The target is RelE, the toxin of an addiction module from an unclassified Candidatus Omnitrophota bacterium. Its binder is a helical miniprotein of 68 residues.

Target sequence: MLNYYENFLVYKGAHYAVYFHAETKDSSIVNEYFERCDDVAQASLLFLVKTMADIGHIYNENKFRIEDRQNKIYCFKPREERFFCFFFTGKKIIITSAYTKKKQKLDRHELKKAIQIRREYSS

Starting binder: MEEFLALYRKLREQGLSPQEILDELEAAFPEIVEREQRAAQTPPDESEEGRKRAREDVKLRKEDEEEQ

The predicted pose of the binder on its target:
């Protein structure tokens, strides 16, 4: 149950393997979100994922940053899209959920969704 | 950039995985991949405060990276 993400690998690099969170073995809401993004946003996300997975860090806060220190939720920021994620055991990164940024401030409702998803991975 | 996106779209339409697409894009456009990686590593605020925050964020995630 908790390992459905294994069917939704995005990229495996030397430092991390990055996955989309999946609700079933065959379905992932955030993967479907990614598929609906335009090709520029898609490619931008994939570059950030590749960089993180291959290099192990992204220092540009306009591209990647922590958004909730208490629950350790981070965010990939390709163009106007926001893809929340967290670091999981075994050098994995789980992308939980995403939304299109419409205002300067972080959408707290969308952040709460990411926190809720991370809680499913707690033992 | 137009040629890069055209290749991306073509590979998506062919049903390649994100991993396969990134491998093909790096082979075809290594200078673009290198440029994007440099941009990801260049903080918009190169002040000491900006660099300190980046280091703290890396430190936070290490606990979650431990083996099961």
């Amino acid at each position: 149950m908790l390992n459905y993400y294994e069917n939704f690998l995005v990229y495996k690099g030397a430092h991390y393997a990055v996955y989309f969170h999946a609700e079933t073995k065959d379905s992932s809401i955030v993967n479907e979100y990614f598929e609906r993004c335009d090709d520029v946003a898609q490619a931008s996300l994939l570059f950030l994922v590749k960089t993180m997975a291959d290099i192990g860090h992204i220092y540009n806060e306009n591209k990647f940053r922590i958004e909730d220190r208490q629950n350790k939720i981070y965010c990939f920021k390709p163009r106007e899209e926001r893809f929340f994620c967290f670091f999981f055991t075994g050098k994995k990164i789980i992308i939980t959920s995403a939304y299109t940024k419409k205002k300067q401030k972080l959408d707290r409702h969308e952040l709460k969704k990411a926190i809720q998803i991370r809680r499913e991975y707690s033992s | 950039m137009e040629e890069f996106l055209a290749l991306y779209r073509k590979l998506r339409e062919q049903g390649l995985s994100p991993q396969e697409i990134l491998d093909e894009l790096e082979a075809a456009f290594p200078e673009i991949v290198e440029r994007e990686q440099r941009a990801a590593q260049t903080p918009p605020d190169e002040s000491e405060e900006g660099r300190k925050r980046a280091r703290e964020d890396v430190k936070l995630r290490k606990e979650d990276e431990e083996e099961q």

The site runs from a target helix bearing L46, F47 and K50, across a loop around H57 to N62, to strands bearing Y74 and F87. All structures and binding effects here are computed rather than measured, and may be mistaken. Each design makes substitutions in the reference, the best binder so far, and is compared with it.

What do T42E and P44L do in the loop after binder helix 3? The T42 backbone hydrogen-bonds to target N60, and P44 rests against target N60 and N62.

Prediction: The design ranks about level with the reference. E42 keeps the backbone bond, which needs no particular side chain, and L44 lies against target E61 and N62. Neither substitution is kept.

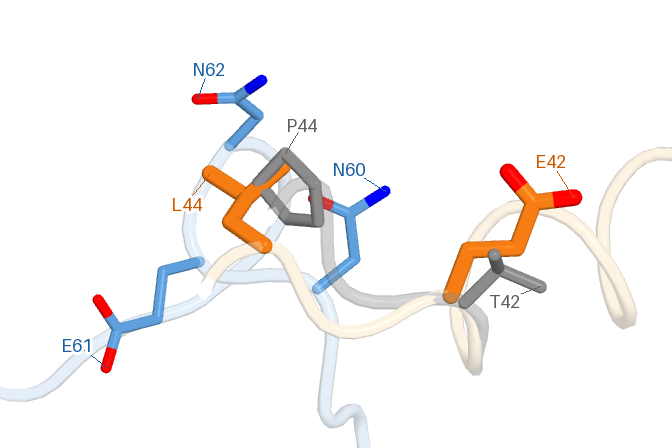
T42E and P44L beside target N60, E61 and N62, with old side chains gray, new ones orange and target residues blue. Here and below, any dashes link polar atoms that lie close in one sampled model; some don't hold up in repeat predictions, and the text doesn't count them.

What about P44A alone, shrinking the proline that meets target N60 and N62?

Prediction: The ranking hardly moves, and the reference stands. Alanine still touches target N62, and the proline ring seems dispensable.

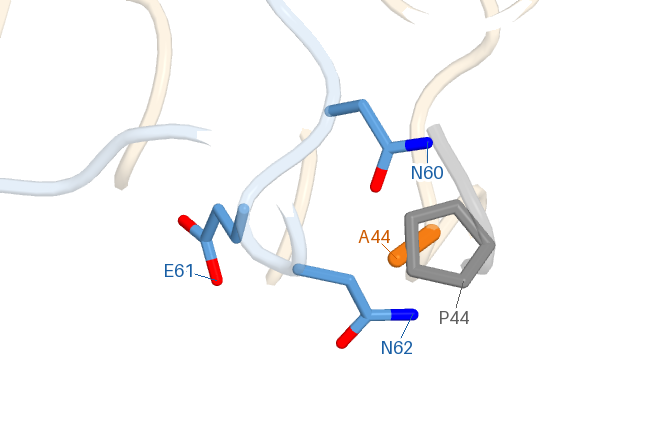
P44A near target N60, E61 and N62.

How do Q41F and E63L fare? In binder helix 3, Q41 hydrogen-bonds to target H57 and the Y59 backbone. In helix 4, E63 forms a salt bridge with target K72.

Prediction: The pair performs much like the reference and is dropped. F41 contacts target I55, H57 and Y59, while L63 finds no lasting partner. New nonpolar contact may offset the lost polar bonds.

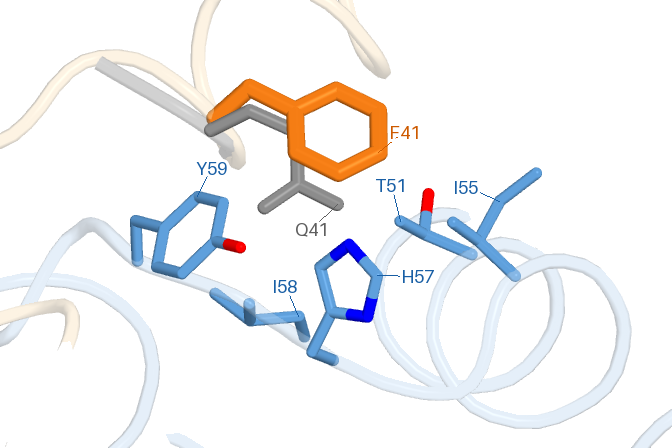
Q41F among target I55, H57 and Y59.

Does T42S matter, at the binder loop position whose backbone bonds to target N60?

Prediction: It makes little difference in silico, so threonine stays. Serine makes the same bond, suggesting that the methyl group adds little.

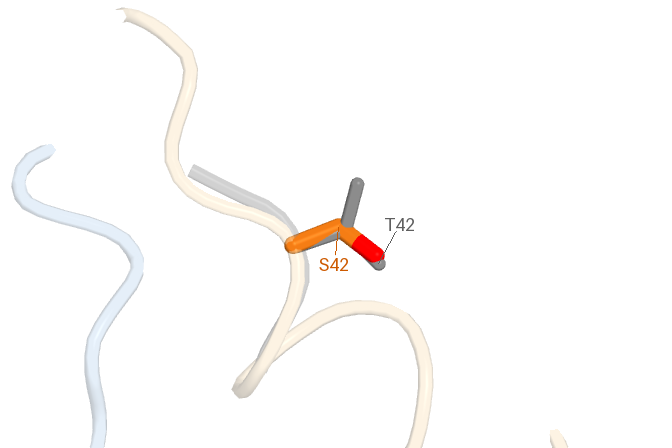
T42S, with no target residue near enough to draw.

What follows from F4L and E65A? F4 in binder helix 1 leans on target F47, and E65 in helix 4 touches and hydrogen-bonds to target Y16.

Prediction: This design ranks higher and becomes the reference. L4 still meets target F47, now joined by binder L22 and L25, and A65 sits against target F87. Leucine may let the helices settle around F47, or alanine may suit its aromatic neighbor better than a charge does. Their contributions cannot be separated.

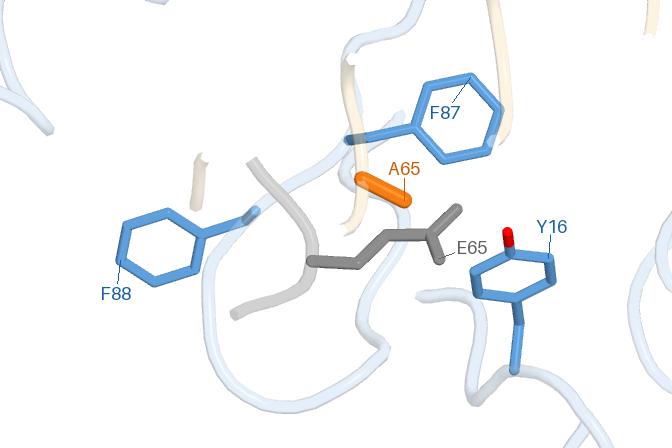
E65A with target Y16, F87 and F88.

How do R9E in helix 1 and E26D in helix 2 affect the binder? R9 forms a salt bridge with target D39, and E26 with target K50.

Prediction: The result is roughly a tie, and neither is kept. D26 retains its bridge, while E9 puts a negative charge near the acidic target D39. That reversal seems tolerated, perhaps because water screens it.

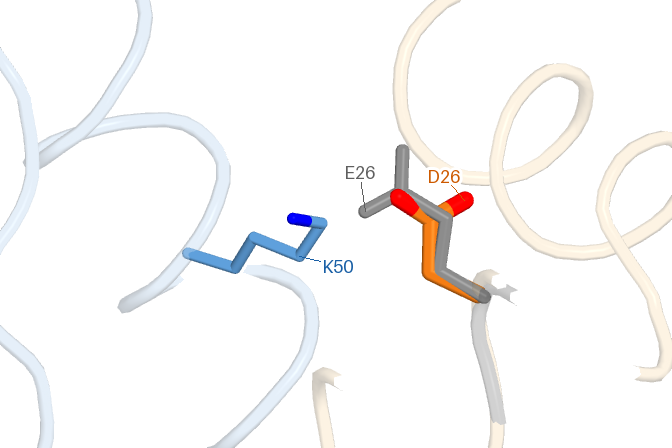
E26D next to target K50.

What happens with R12M in binder helix 1, where the arginine currently hydrogen-bonds to target Q42?

Prediction: Expected binding is about the same, so arginine stays. Methionine only grazes Q42, implying that the bond contributes little.

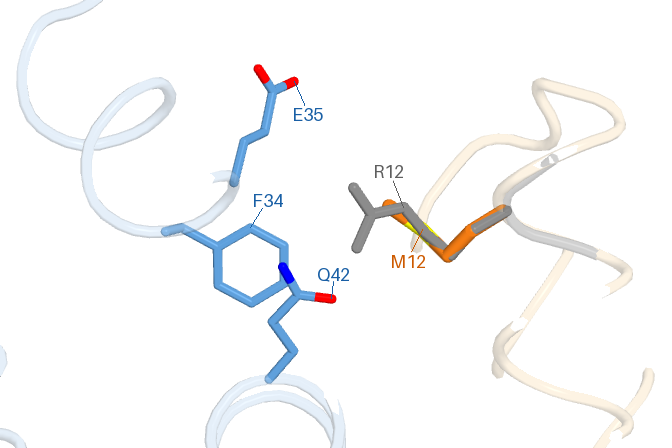
R12M near target F34, E35 and Q42.

What comes of D57S and V58A in binder helix 4? D57 lies near the like-charged target E61, and V58 rests on target H57 and Y59.

Prediction: The design comes out even and is set aside. S57 has no stable target contact, and A58 touches only target Y59. Relief from repulsion might balance the lost packing, or both effects may be small.

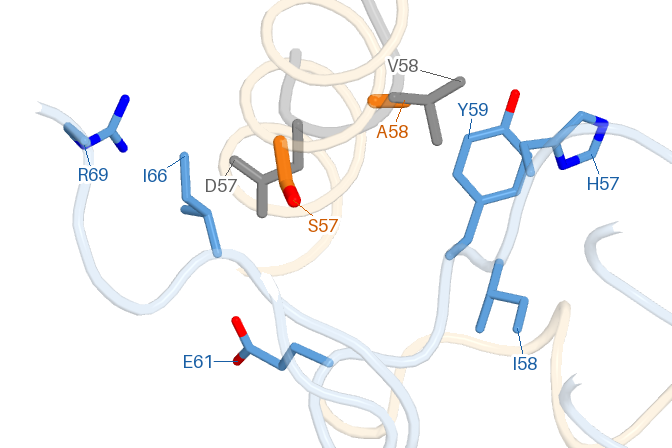
D57S and V58A facing target H57, Y59, E61 and R69.

How do L22Y and K62Y compare with the reference? L22 in binder helix 2 nestles among target Y11, L46, F47 and K50, while K62 in helix 4 has no regular partner.

Prediction: The design is expected to be a weaker binder and is discarded. Y22 retains only target F47 and K50, and Y62 brushes target Y16. Binder Q19 loses its backbone bond to target V10, and binder E26 its bridge to K50. These nearby losses suggest that the bulkier Y22 displaces helix 2, though neither substitution is tested alone.

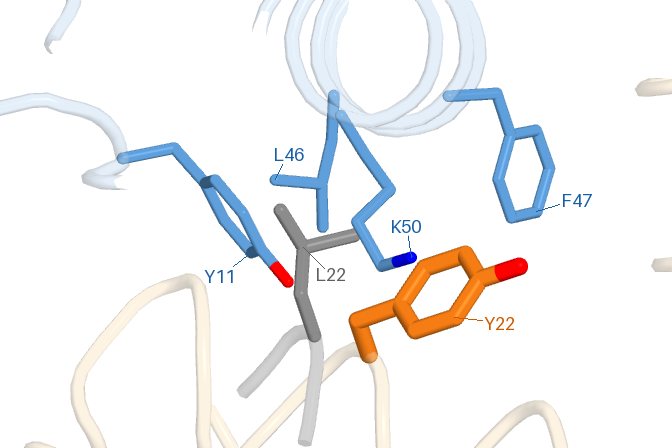
L22Y among target Y11, L46, F47 and K50.

What is the effect of R9N and A40M? Binder R9 pairs with target D39, and A40 in helix 3 bonds backbone to backbone with target Y59 and N60.

Prediction: Little changes by the score, and the reference holds. N9 hydrogen-bonds to D39. M40 keeps the backbone bonds and reaches target F47, L48, T51 and I58. The contacts do not explain why this extra packing brings no gain.

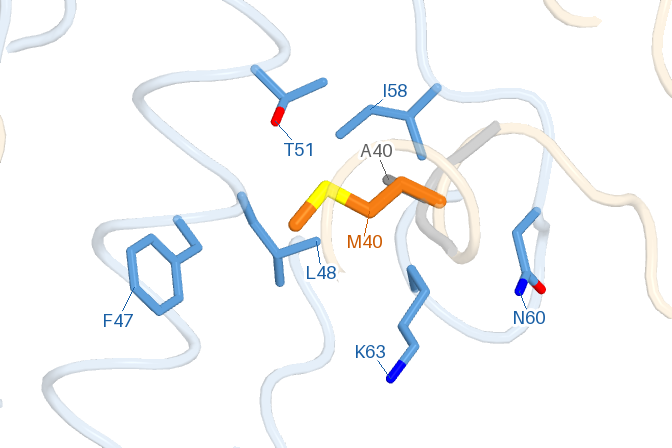
A40M beside target F47, L48, T51 and I58.

Where do E36L and E67D leave the binder? E36 in helix 3 lies against target F47, and E67 in helix 4 forms a salt bridge with target K72.

Prediction: It ranks about where it did, and neither is adopted. L36 still meets F47, while the shorter D67 loses the bridge and skims target T89 and G90. That bridge appears optional.

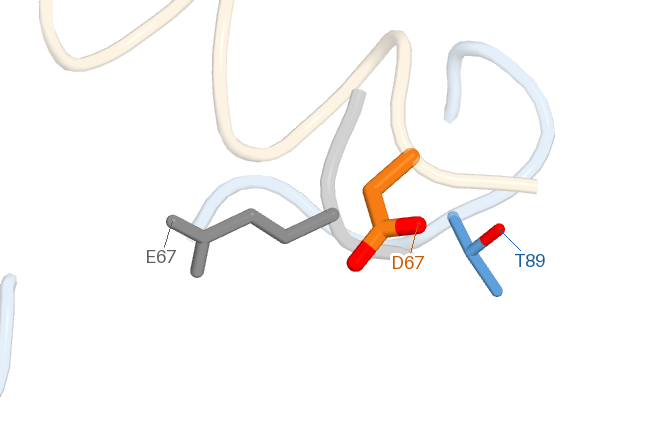
E67D near target T89, with the old binder overlaid on the new pose.

What does R61F do in binder helix 4? The arginine lies against target M52, F64, Y74 and F87 and hydrogen-bonds to the backbone of target I58.

Prediction: It outperforms the reference in silico and replaces it. F61 gives up the hydrogen bond, keeps the packing partners and adds target H57, which binder K62 now also touches. This largely aromatic pocket probably prefers a nonpolar ring to a charged group that is costly to pull out of water.

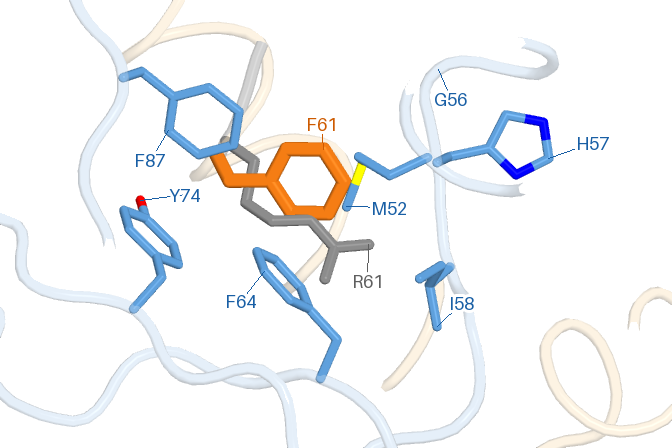
R61F among target M52, H57, F64, Y74 and F87.

What about F61L with K62R? Binder F61 occupies that pocket, and both it and K62 touch target H57.

Prediction: The design ties with the reference, which is retained. Both positions lose H57, but L61 still contacts target M52, F64, Y74 and F87. A sizeable nonpolar side chain seems sufficient, even without a ring.

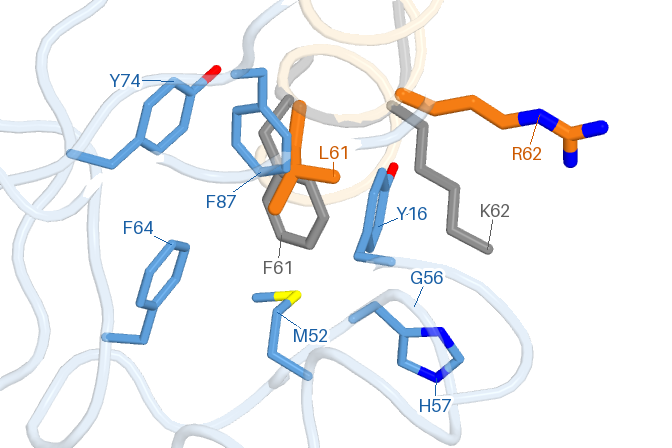
F61L and K62R with target M52, H57, F64, Y74 and F87.

How do E36D and F61S turn out? Binder E36 touches target F47, and F61 meets target M52, H57, F64, Y74 and F87.

Prediction: The design comes out far behind and is dropped. D36 still touches F47. S61 contacts target Y74 and F87, with a backbone bond to Y74, but loses the rest of the pocket. Leaving that space unfilled is the likeliest cause, although E36D may contribute.

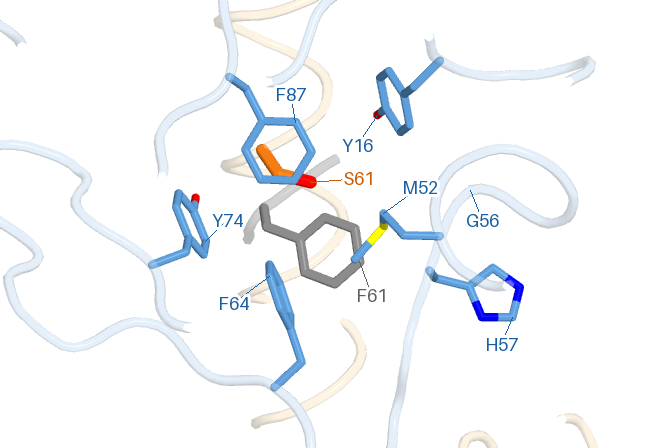
F61S with target M52, H57, F64, Y74 and F87.

What do P18I and E67R bring? P18 in binder helix 2 sits against target V10 and L46, and binder E67 pairs with target K72.

Prediction: There is no clear shift in rank, so neither stays. I18 covers the same nonpolar residues, R67 scarcely reaches K72, and binder Q19 loses its backbone bond to V10. The K72 bridge again seems expendable.

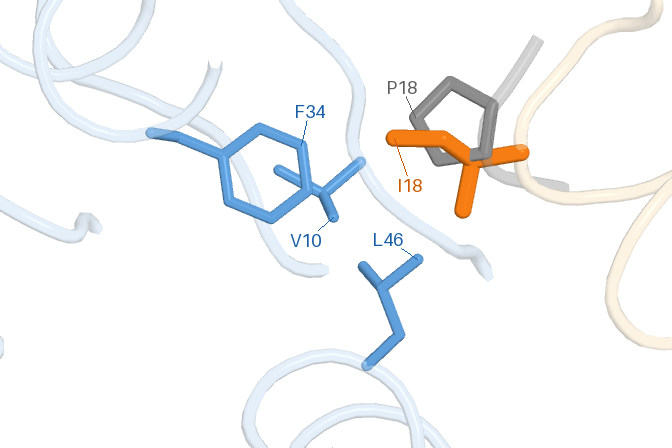
P18I near target V10, F34 and L46.

How does the binder respond to V33I and P44A? V33 in helix 3 touches target K50, and P44 in the loop touches target N60, E61 and N62.

Prediction: Modelled binding is essentially unchanged, and the reference stands. I33 adds target F47, but binder L25 loses it, and A44 lets go of N60. Packing may simply be redistributed.

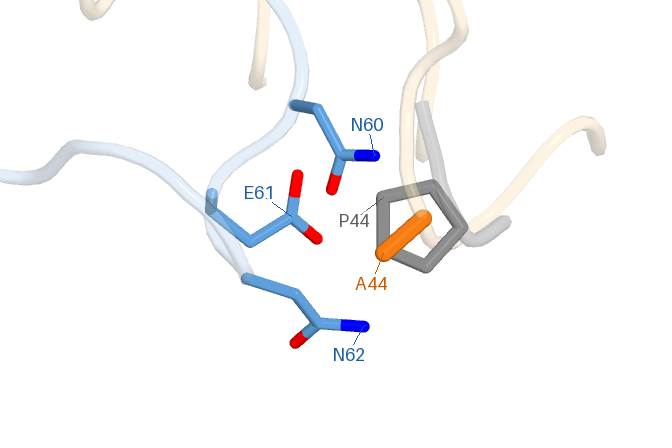
P44A beside target N60, E61 and N62.

What results from R9K and K62Q, given that binder R9 pairs with target D39 and binder K62 touches target H57?

Prediction: The design is on a par with the reference and is not kept. K9 hardly reaches D39, and Q62 hydrogen-bonds to the backbone of target G56. Neither position appears demanding.

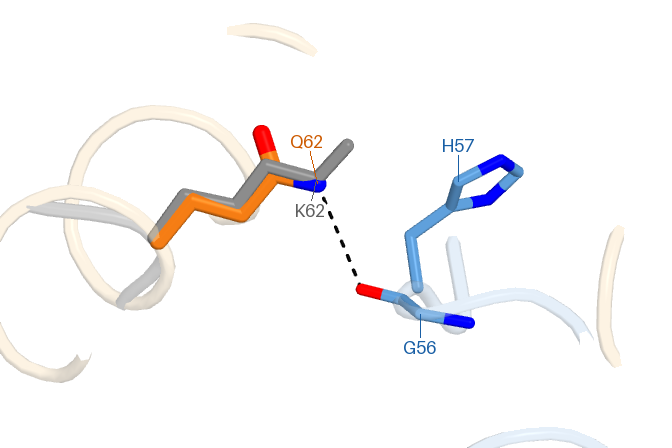
K62Q with target G56 and H57.

What does V58I do, adding a carbon where binder helix 4 rests on target H57 and Y59?

Prediction: It ranks lower, so valine stays. Isoleucine keeps the same partners, while binder R53 gains a salt bridge to target E61 and binder L60 meets target I66. These contacts do not explain the decline, though the larger side chain may crowd the target loop.

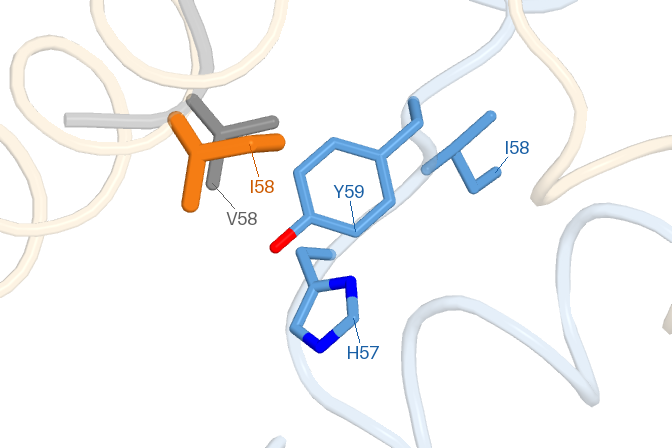
V58I against target H57, I58 and Y59.

The best design overall carries F4L, E65A and R61F. It ranks far higher than the start, and its interface is predicted with confidence.

Final binder: MEELLALYRKLREQGLSPQEILDELEAAFPEIVEREQRAAQTPPDESEEGRKRAREDVKLFKEDAEEQ

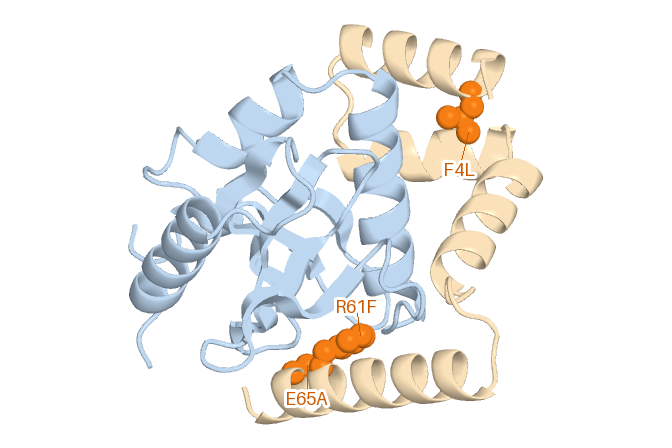
The final complex, with the target pale blue, the binder pale orange and the side chains changed from the start as orange spheres.

The predictions most clearly favor a sizeable nonpolar side chain at binder position 61, phenylalanine or apparently leucine, in the pocket formed by target M52, F64, Y74 and F87. They also favor, as a pair, binder L4 against target F47 and binder A65 beside target Y16 and F87. The favored design keeps L22 on the target patch around L46 and F47, and holds the target's H57 to N60 loop through binder positions 39 to 42, largely by backbone hydrogen bonds.

Binder positions 9, 12, 42, 44 and 67 tolerate the substitutions tried, and individual salt bridges seem to count for little. The predictions argue against enlarging binder V58 to isoleucine and, on the evidence of paired substitutions, against tyrosine at 22 and especially a small polar residue at 61.